Interviewer: What is the target, and where does the binder sit?

Designer: It is a rosid protein resembling the basic form of pathogenesis-related protein 1. The binder, a nanobody, lies along a strand and covers neighbouring helices and loops. All structures and binding changes here are computed predictions, not measurements.

Interviewer: The target sequence is: MGYSSKTFLFLCLVGLTLAHVSLAESSDVQDFLDAHNAARAEVGVGPISWNKTLEAYAQNYANQRRDCVLEHSNGPYSENICSGWSGFTALEAVKMFVDEKQFYDYKSNKCVKDECRHYTQVIWKDTTSLGCAKVRCHSGGIFVTCNYSPPGNNDGERPY

The starting nanobody is: QVQLVESGGGPVEAGGSLRLSCAASGRTLSGYALAWFRQAPGKEREFLSVLRWSSGSTSIADSVKGRFTMSRDPAKITVYLQMNGLKPEDTAVYYCAAIRVMALQSGRLPGGEYDWGQGTQVTVSS

Structure prediction before any mutation:
Amino acid sequence: MGYSSKTFLFLCLVGLTLAHVSLAESSDVQDFLDAHNAARAEVGVGPISWNKTLEAYAQNYANQRRDCVLEHSNGPYSENICSGWSGFTALEAVKMFVDEKQFYDYKSNKCVKDECRHYTQVIWKDTTSLGCAKVRCHSGGIFVTCNYSPPGNNDGERPY
Amino acid sequence: QVQLVESGGGPVEAGGSLRLSCAASGRTLSGYALAWFRQAPGKEREFLSVLRWSSGSTSIADSVKGRFTMSRDPAKITVYLQMNGLKPEDTAVYYCAAIRVMALQSGRLPGGEYDWGQGTQVTVSS
Repeated sequence: MGYSSKTFLFLCLVGLTLAHVSLAESSDVQDFLDAHNAARAEVGVGPISWNKTLEAYAQNYANQRRDCVLEHSNGPYSENICSGWSGFTALEAVKMFVDEKQFYDYKSNKCVKDECRHYTQVIWKDTTSLGCAKVRCHSGGIFVTCNYSPPGNNDGERPY
Repeated sequence: QVQLVESGGGPVEAGGSLRLSCAASGRTLSGYALAWFRQAPGKEREFLSVLRWSSGSTSIADSVKGRFTMSRDPAKITVYLQMNGLKPEDTAVYYCAAIRVMALQSGRLPGGEYDWGQGTQVTVSS
């Protein structure tokens, strides 16, 4: 509650100071899409498509978060945010979201024992568009944000 | 908050090995990373290693790479720091820490605060 404090992210960079930025946009885009769509296929919902407007929104917000502070942008899209250390990948980020499946109880449509709403957004049937970005933070960590439209996780509604 | 209890410290001769343990409780760790730090007398706390709980993925600081490794036991909700080739300069209090690495979808608490254990002393004699 009202706990104002310094955010400290782990500085665990083991790697080259000269990061080669290959065509990361296309590689990361496909990885984000494939991981989302694998989880969606598992529950029988249709695939999500990449959206350049959501990508630009995600990139702009991620650029503001090079402090790696895990706060939502408070914009018009649903949003999943996570962080990792040097080498954190799009696939690892989506896996963190999807692993919450273990906490989602389909019959009651509730999270049990822990949060599950990153997962339910990944598989939200009526969400059709995805845009994500990842940036390297000043600390050397990696900040990831994914944005979704139409927004999922609406109160009283089921993801599928 | 995550509660953390370190163990496995103690005296050890130079060149020896120790395995530190950190048992976690108080909540599930699905959105957390666990880390090891150490603090030698008169020095600032030094980051050593971090593990993402959900995947078991780790990273380790250059200063100890090749000598220290981090791992977990999901059944015991415990992380380990295996320390090999110990040197007198590794003498320190070793701390386990937990930090949230996913933004909450509900509730209003931002991430970014560490939960710390009490520490375990490692003393490396020549």

Numbering runs sequentially along each chain, and each step is compared with the reference, the best design so far. What does Leu109Gln in CDR3 do?

Designer: The modelled interface improves greatly, making this the reference. Leucine has no consistent partner, whereas glutamine grazes target Leu70, Glu71 and His72. The pose shifts, and binder Ser57 gains a hydrogen bond to target Glu92, so the benefit may be partly indirect.

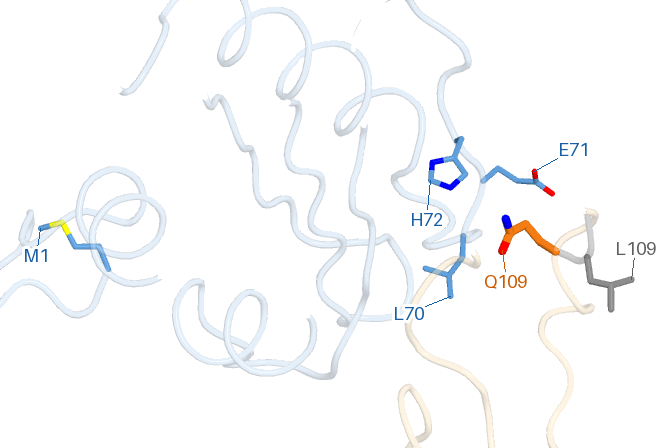
Leu109Gln, with the old side chain gray, the new one orange, and target residues including Leu70, Glu71 and His72 blue. Here and below, any dashes link polar atoms that lie close in one sampled model; the text follows the consensus of the predictions, so the two can differ.

Interviewer: And Arg52Lys in CDR2?

Designer: It scores far below the reference and is dropped. Both residues form a salt bridge with target Glu92, but arginine also lies against target Trp85, Phe88 and Met96, of which lysine keeps only Phe88. Binder Ser57 loses its hydrogen bond too. Charge alone seems insufficient here.

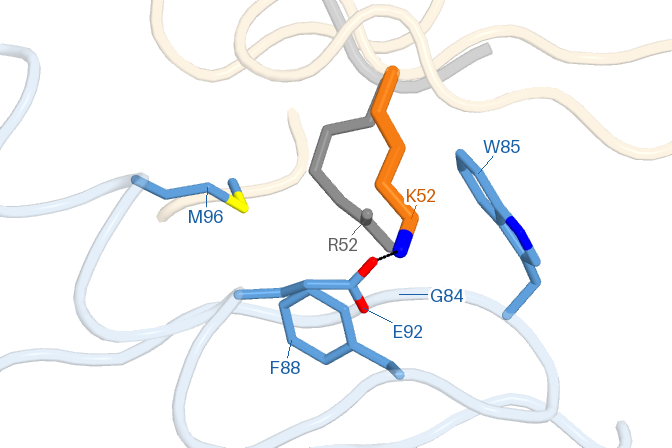
Arg52Lys with target Trp85, Phe88, Glu92 and Met96.

Interviewer: What about Ala103Pro in CDR3?

Designer: It is predicted to impair binding severely, so alanine stays. Alanine's backbone hydrogen-bonds to target Ile81 and His118. Proline lacks an amide hydrogen and could disrupt that pairing with the strand, though the variant cannot be placed reliably.

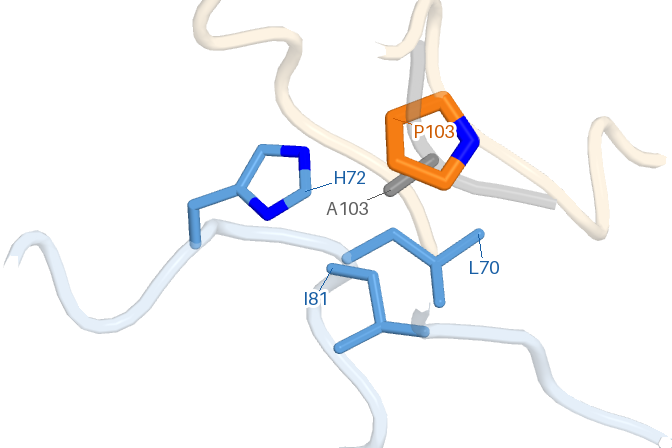
Ala103Pro with target Leu70, His72 and Ile81.

Interviewer: How does Gly31Ser + Arg52Met fare?

Designer: It scores far above the reference and replaces it. In CDR1, position 31 only brushes target Met96 either way. Methionine gives up the salt bridge but rests against target Gly84, Trp85, Phe88 and Met96, a largely nonpolar patch that plausibly suits it. Binder Ser54 and Ser55 gain hydrogen bonds to target Asp99 and Glu92, respectively. Neither mutation can be credited alone.

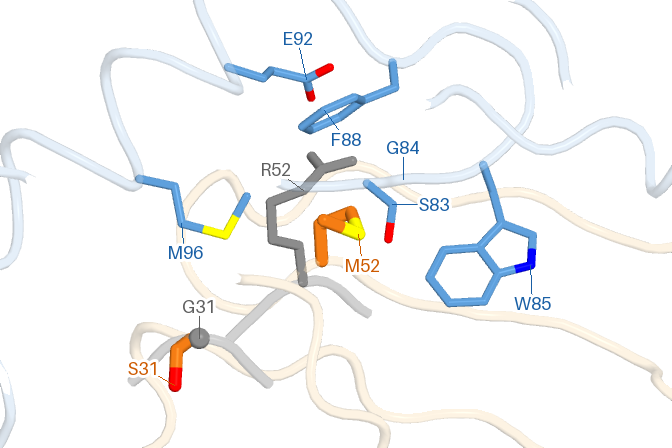
Gly31Ser + Arg52Met with target Gly84, Trp85, Phe88, Glu92 and Met96.

Interviewer: What happens with Thr28Arg + Ala33Leu in CDR1?

Designer: The modelled interface deteriorates sharply, and neither is kept. Arginine turns a hydrogen bond with target Asp114 into a salt bridge, and leucine reaches target Gly84 as well as Trp85. However, binder Ser54 loses its hold on target Lys95, Met96 and Asp99. The extra bulk may displace CDR2.

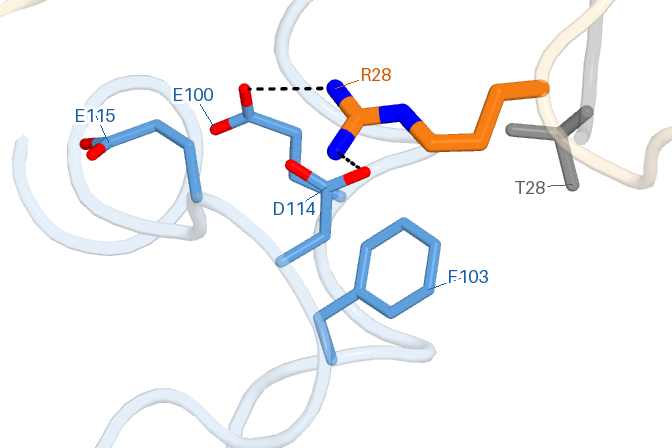
Thr28Arg near target Phe103 and Asp114, with the old binder superimposed on the new pose.

Interviewer: And Ser54Leu in CDR2?

Designer: It scores about level with the reference, which stays. Leucine leans on target Asp99, giving up serine's hydrogen bonds to that residue and Lys95. Binder Arg27 also loses its salt bridge to target Asp114. The contacts don't explain why these losses cost so little.

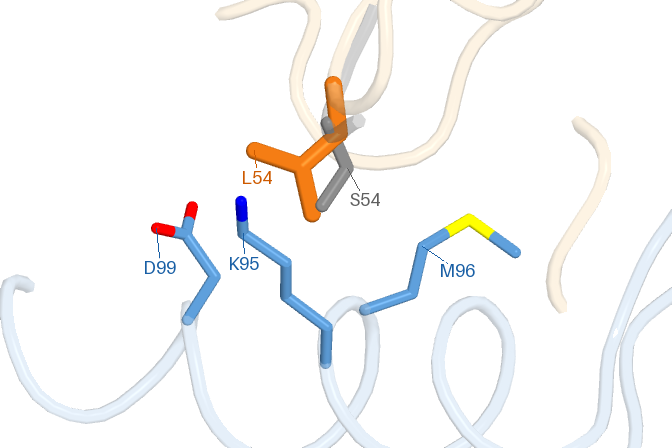
Ser54Leu with target Lys95, Met96 and Asp99.

Interviewer: What does Arg27Lys + Ser30Leu do in CDR1?

Designer: The pair is predicted to improve binding and is carried forward. Position 27 loses its salt bridge to target Asp114, but where serine only skims the surface, leucine settles against target Asp99, Glu100 and Phe103. That packing may outweigh the loss, although the step doesn't separate the mutations.

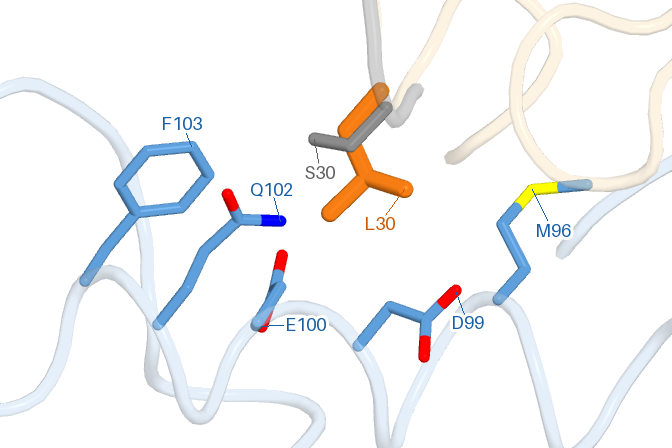
Ser30Leu with target Asp99, Glu100 and Phe103.

Interviewer: How about Leu30Ile + Ala103Val?

Designer: It scores far below the reference and is discarded. Isoleucine no longer reaches target Glu100. Valine adds contact with target His72 but loses the backbone bond to Ile81, and binder Gln105 loses its hydrogen bond to target His118. Branching close to the backbone may fit poorly at either position.

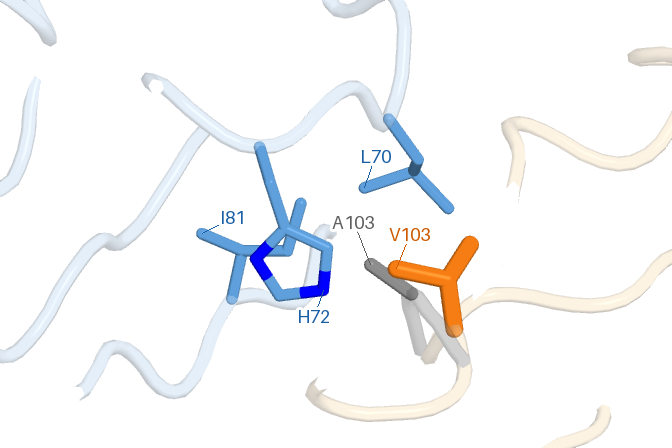
Ala103Val with target Leu70, His72 and Ile81.

Interviewer: And Ser55Arg + Val101Pro, in CDR2 and CDR3?

Designer: They are predicted to impair binding greatly, so both are dropped. In the reference, serine hydrogen-bonds to target Glu92 and valine pairs backbones with target Ser83. Proline could break that pairing, but without a dependable pose, the cause remains uncertain.

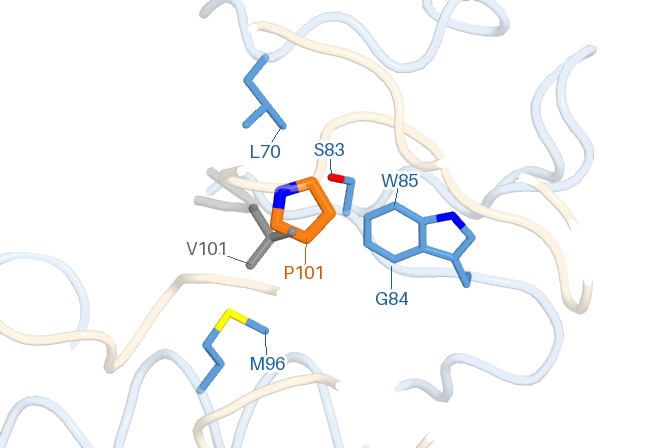
Val101Pro near target Ser83, Trp85 and Met96, overlaid on the reference pose.

Interviewer: What comes of Val101Pro + Met102Asn?

Designer: This scores far below the reference too, and is set aside. The variant's placement is unresolved. Binder Met102 normally nestles among target Cys82, Met96, Phe97 and His118, mostly nonpolar surroundings that a short, polar asparagine probably fills poorly. Proline is common to both steps, but is never isolated.

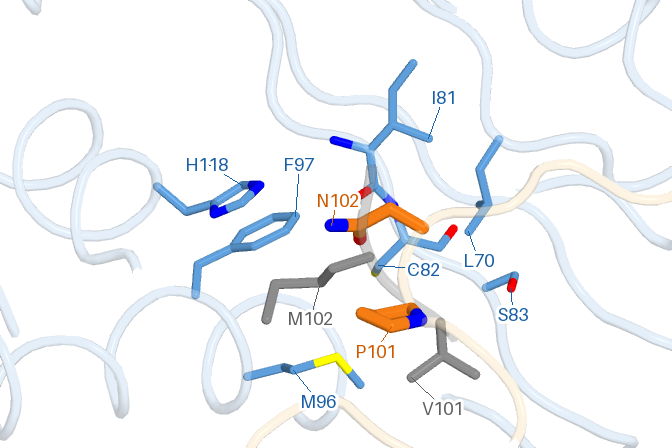
Val101Pro + Met102Asn near target Cys82, Ser83, Met96 and Phe97, overlaid on the reference pose.

Interviewer: What about Leu30His + Leu104Asn?

Designer: The modelled interface deteriorates markedly, so both leucines stay. Histidine keeps target Glu100 and Phe103 but loses Asp99. In CDR3, position 104 retains its backbone bond to target His72, and binder Gln105 even gains hydrogen bonds. These contacts don't account for so large a drop.

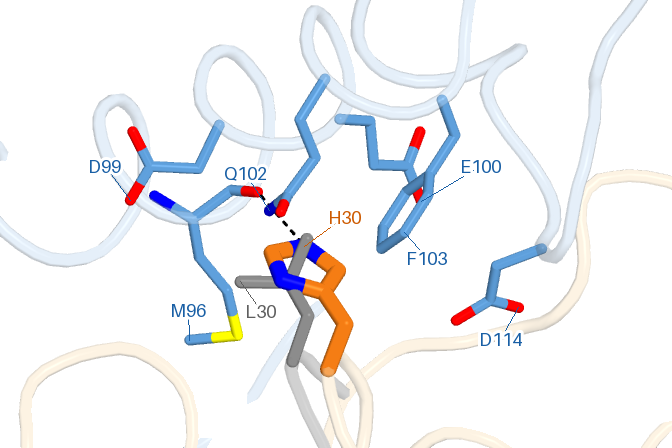
Leu30His with target Asp99, Glu100 and Phe103.

Interviewer: And Ala33Tyr + Leu104Gln?

Designer: That pair scores far below the reference and is not kept. Glutamine preserves the backbone bond to target His72, while tyrosine adds contact with target Gly84. The pose shifts, separating binder Met52 from that glycine and breaking binder Ser55's bond to target Glu92. Tyrosine may be crowding CDR2.

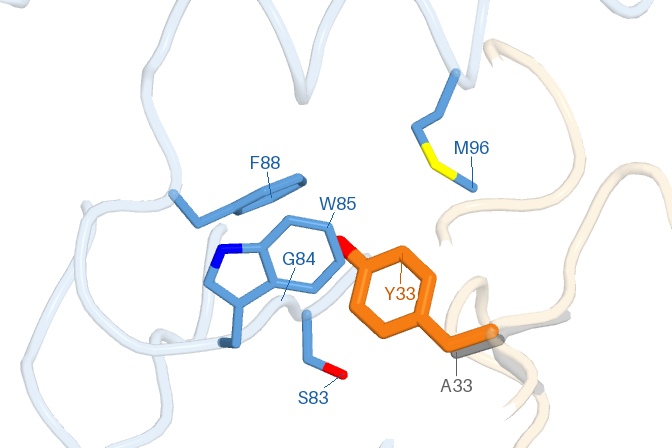
Ala33Tyr with target Gly84, Trp85 and Phe88.

Interviewer: What does Val101Leu do alone?

Designer: It is predicted to impair binding substantially, so valine remains. Leucine keeps the backbone bond to target Ser83 and adds packing there, but binder Met52 loses target Trp85. The longer side chain may disturb its neighbours, though the contact changes look modest for the outcome.

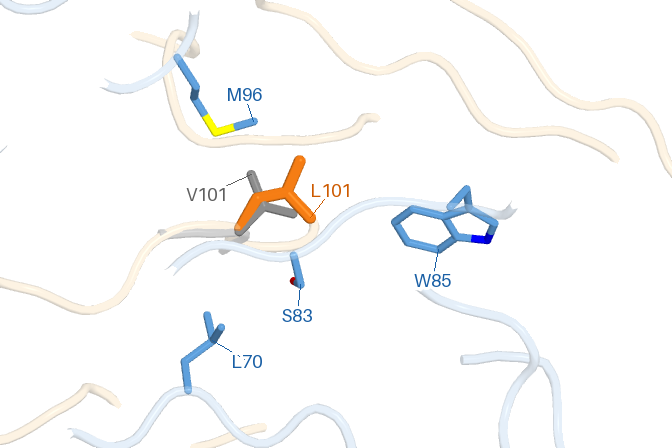
Val101Leu with target Ser83, Trp85 and Met96.

Interviewer: And Ala103Met?

Designer: The modelled interface deteriorates greatly, and alanine stays. Methionine keeps the backbone bonds and reaches target His72, yet binder Ser55 and Ser57 lose their hydrogen bonds to target Glu92. Bulk here may change how the whole nanobody sits.

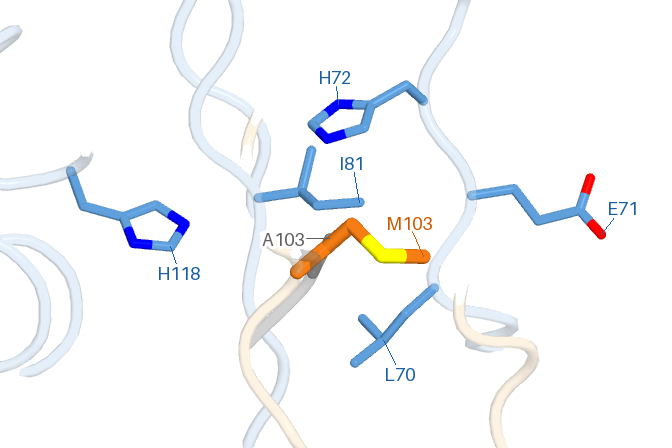
Ala103Met with target Leu70, His72, Ile81 and His118.

Interviewer: How does Ala33Trp + Ser59Phe fare?

Designer: It scores far below the reference, which holds. Tryptophan covers target Gly84 and Trp85, and phenylalanine in CDR2 presses on Trp85, which serine only grazes. Meanwhile binder Met52, Ser55 and Val101 lose contacts with target Gly84, Glu92 and Trp85, respectively. The new rings seem to compete for occupied space.

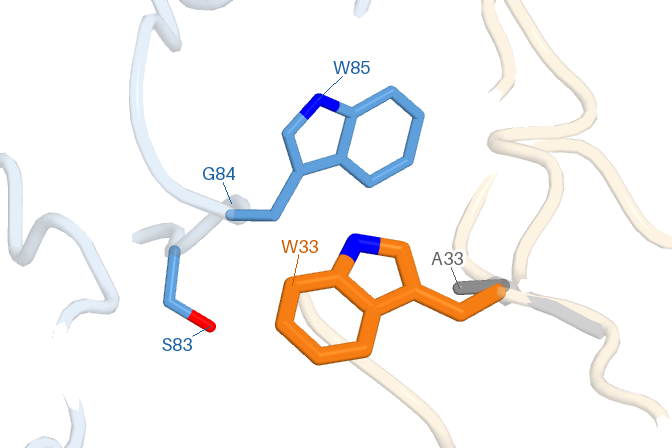
Ala33Trp with target Ser83, Gly84 and Trp85.

Interviewer: What about Leu104His + Gln109Lys?

Designer: Together they are predicted to impair binding severely, and neither is adopted. In the reference, leucine's backbone bonds to target His72 and glutamine rests on target Glu71. The variant has no trustworthy pose, so contacts cannot show which mutation matters.

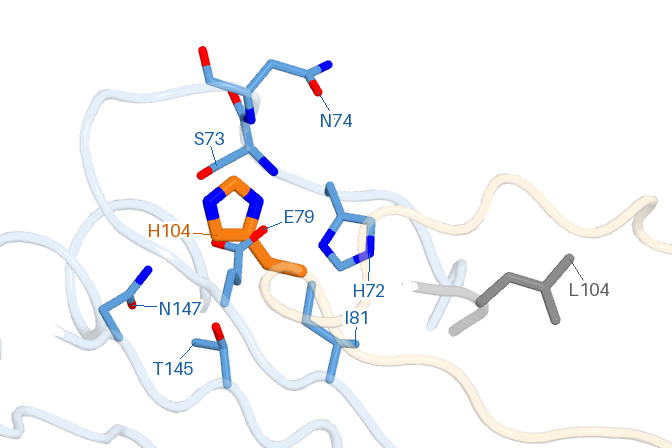
Leu104His near target His72, Glu79 and Ile81, overlaid on the reference pose.

Interviewer: Which design is best overall?

Designer: The one carrying Arg27Lys + Ser30Leu + Gly31Ser + Arg52Met + Leu109Gln. It scores far above the start, with a confidently predicted interface.

Its sequence is: QVQLVESGGGPVEAGGSLRLSCAASGKTLLSYALAWFRQAPGKEREFLSVLMWSSGSTSIADSVKGRFTMSRDPAKITVYLQMNGLKPEDTAVYYCAAIRVMALQSGRQPGGEYDWGQGTQVTVSS

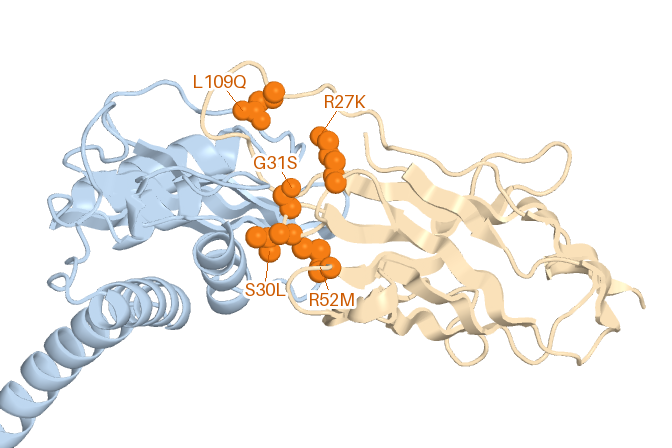
The final complex, with the target pale blue, the binder pale orange and side chains differing from the start as orange spheres.

Interviewer: So what does this target want from a binder?

Designer: The predictions favor a CDR3 whose backbone pairs with target Ile81 and Ser83, using compact Val101 and small Ala103. Between them, binder Met102 fills a mostly nonpolar site. Binder Leu104 bonds through its backbone to target His72, Gln105 offers hydrogen bonds to target Asn80 and His118, and polar Gln109 sits by target Glu71.

Elsewhere, on the evidence of paired mutations, they favor flexible, nonpolar Met52 against target Trp85 and Phe88, and Leu30 against target Phe103. Small, polar binder Ser55 and Ser57 serve target Glu92.

They disfavor proline or extra bulk at binder positions 101 and 103, lysine at 52, and probably large residues at 33 or replacements for Leu104, though those appear only in pairs. An added contact or salt bridge seems worth little if it unsettles the rest of the interface.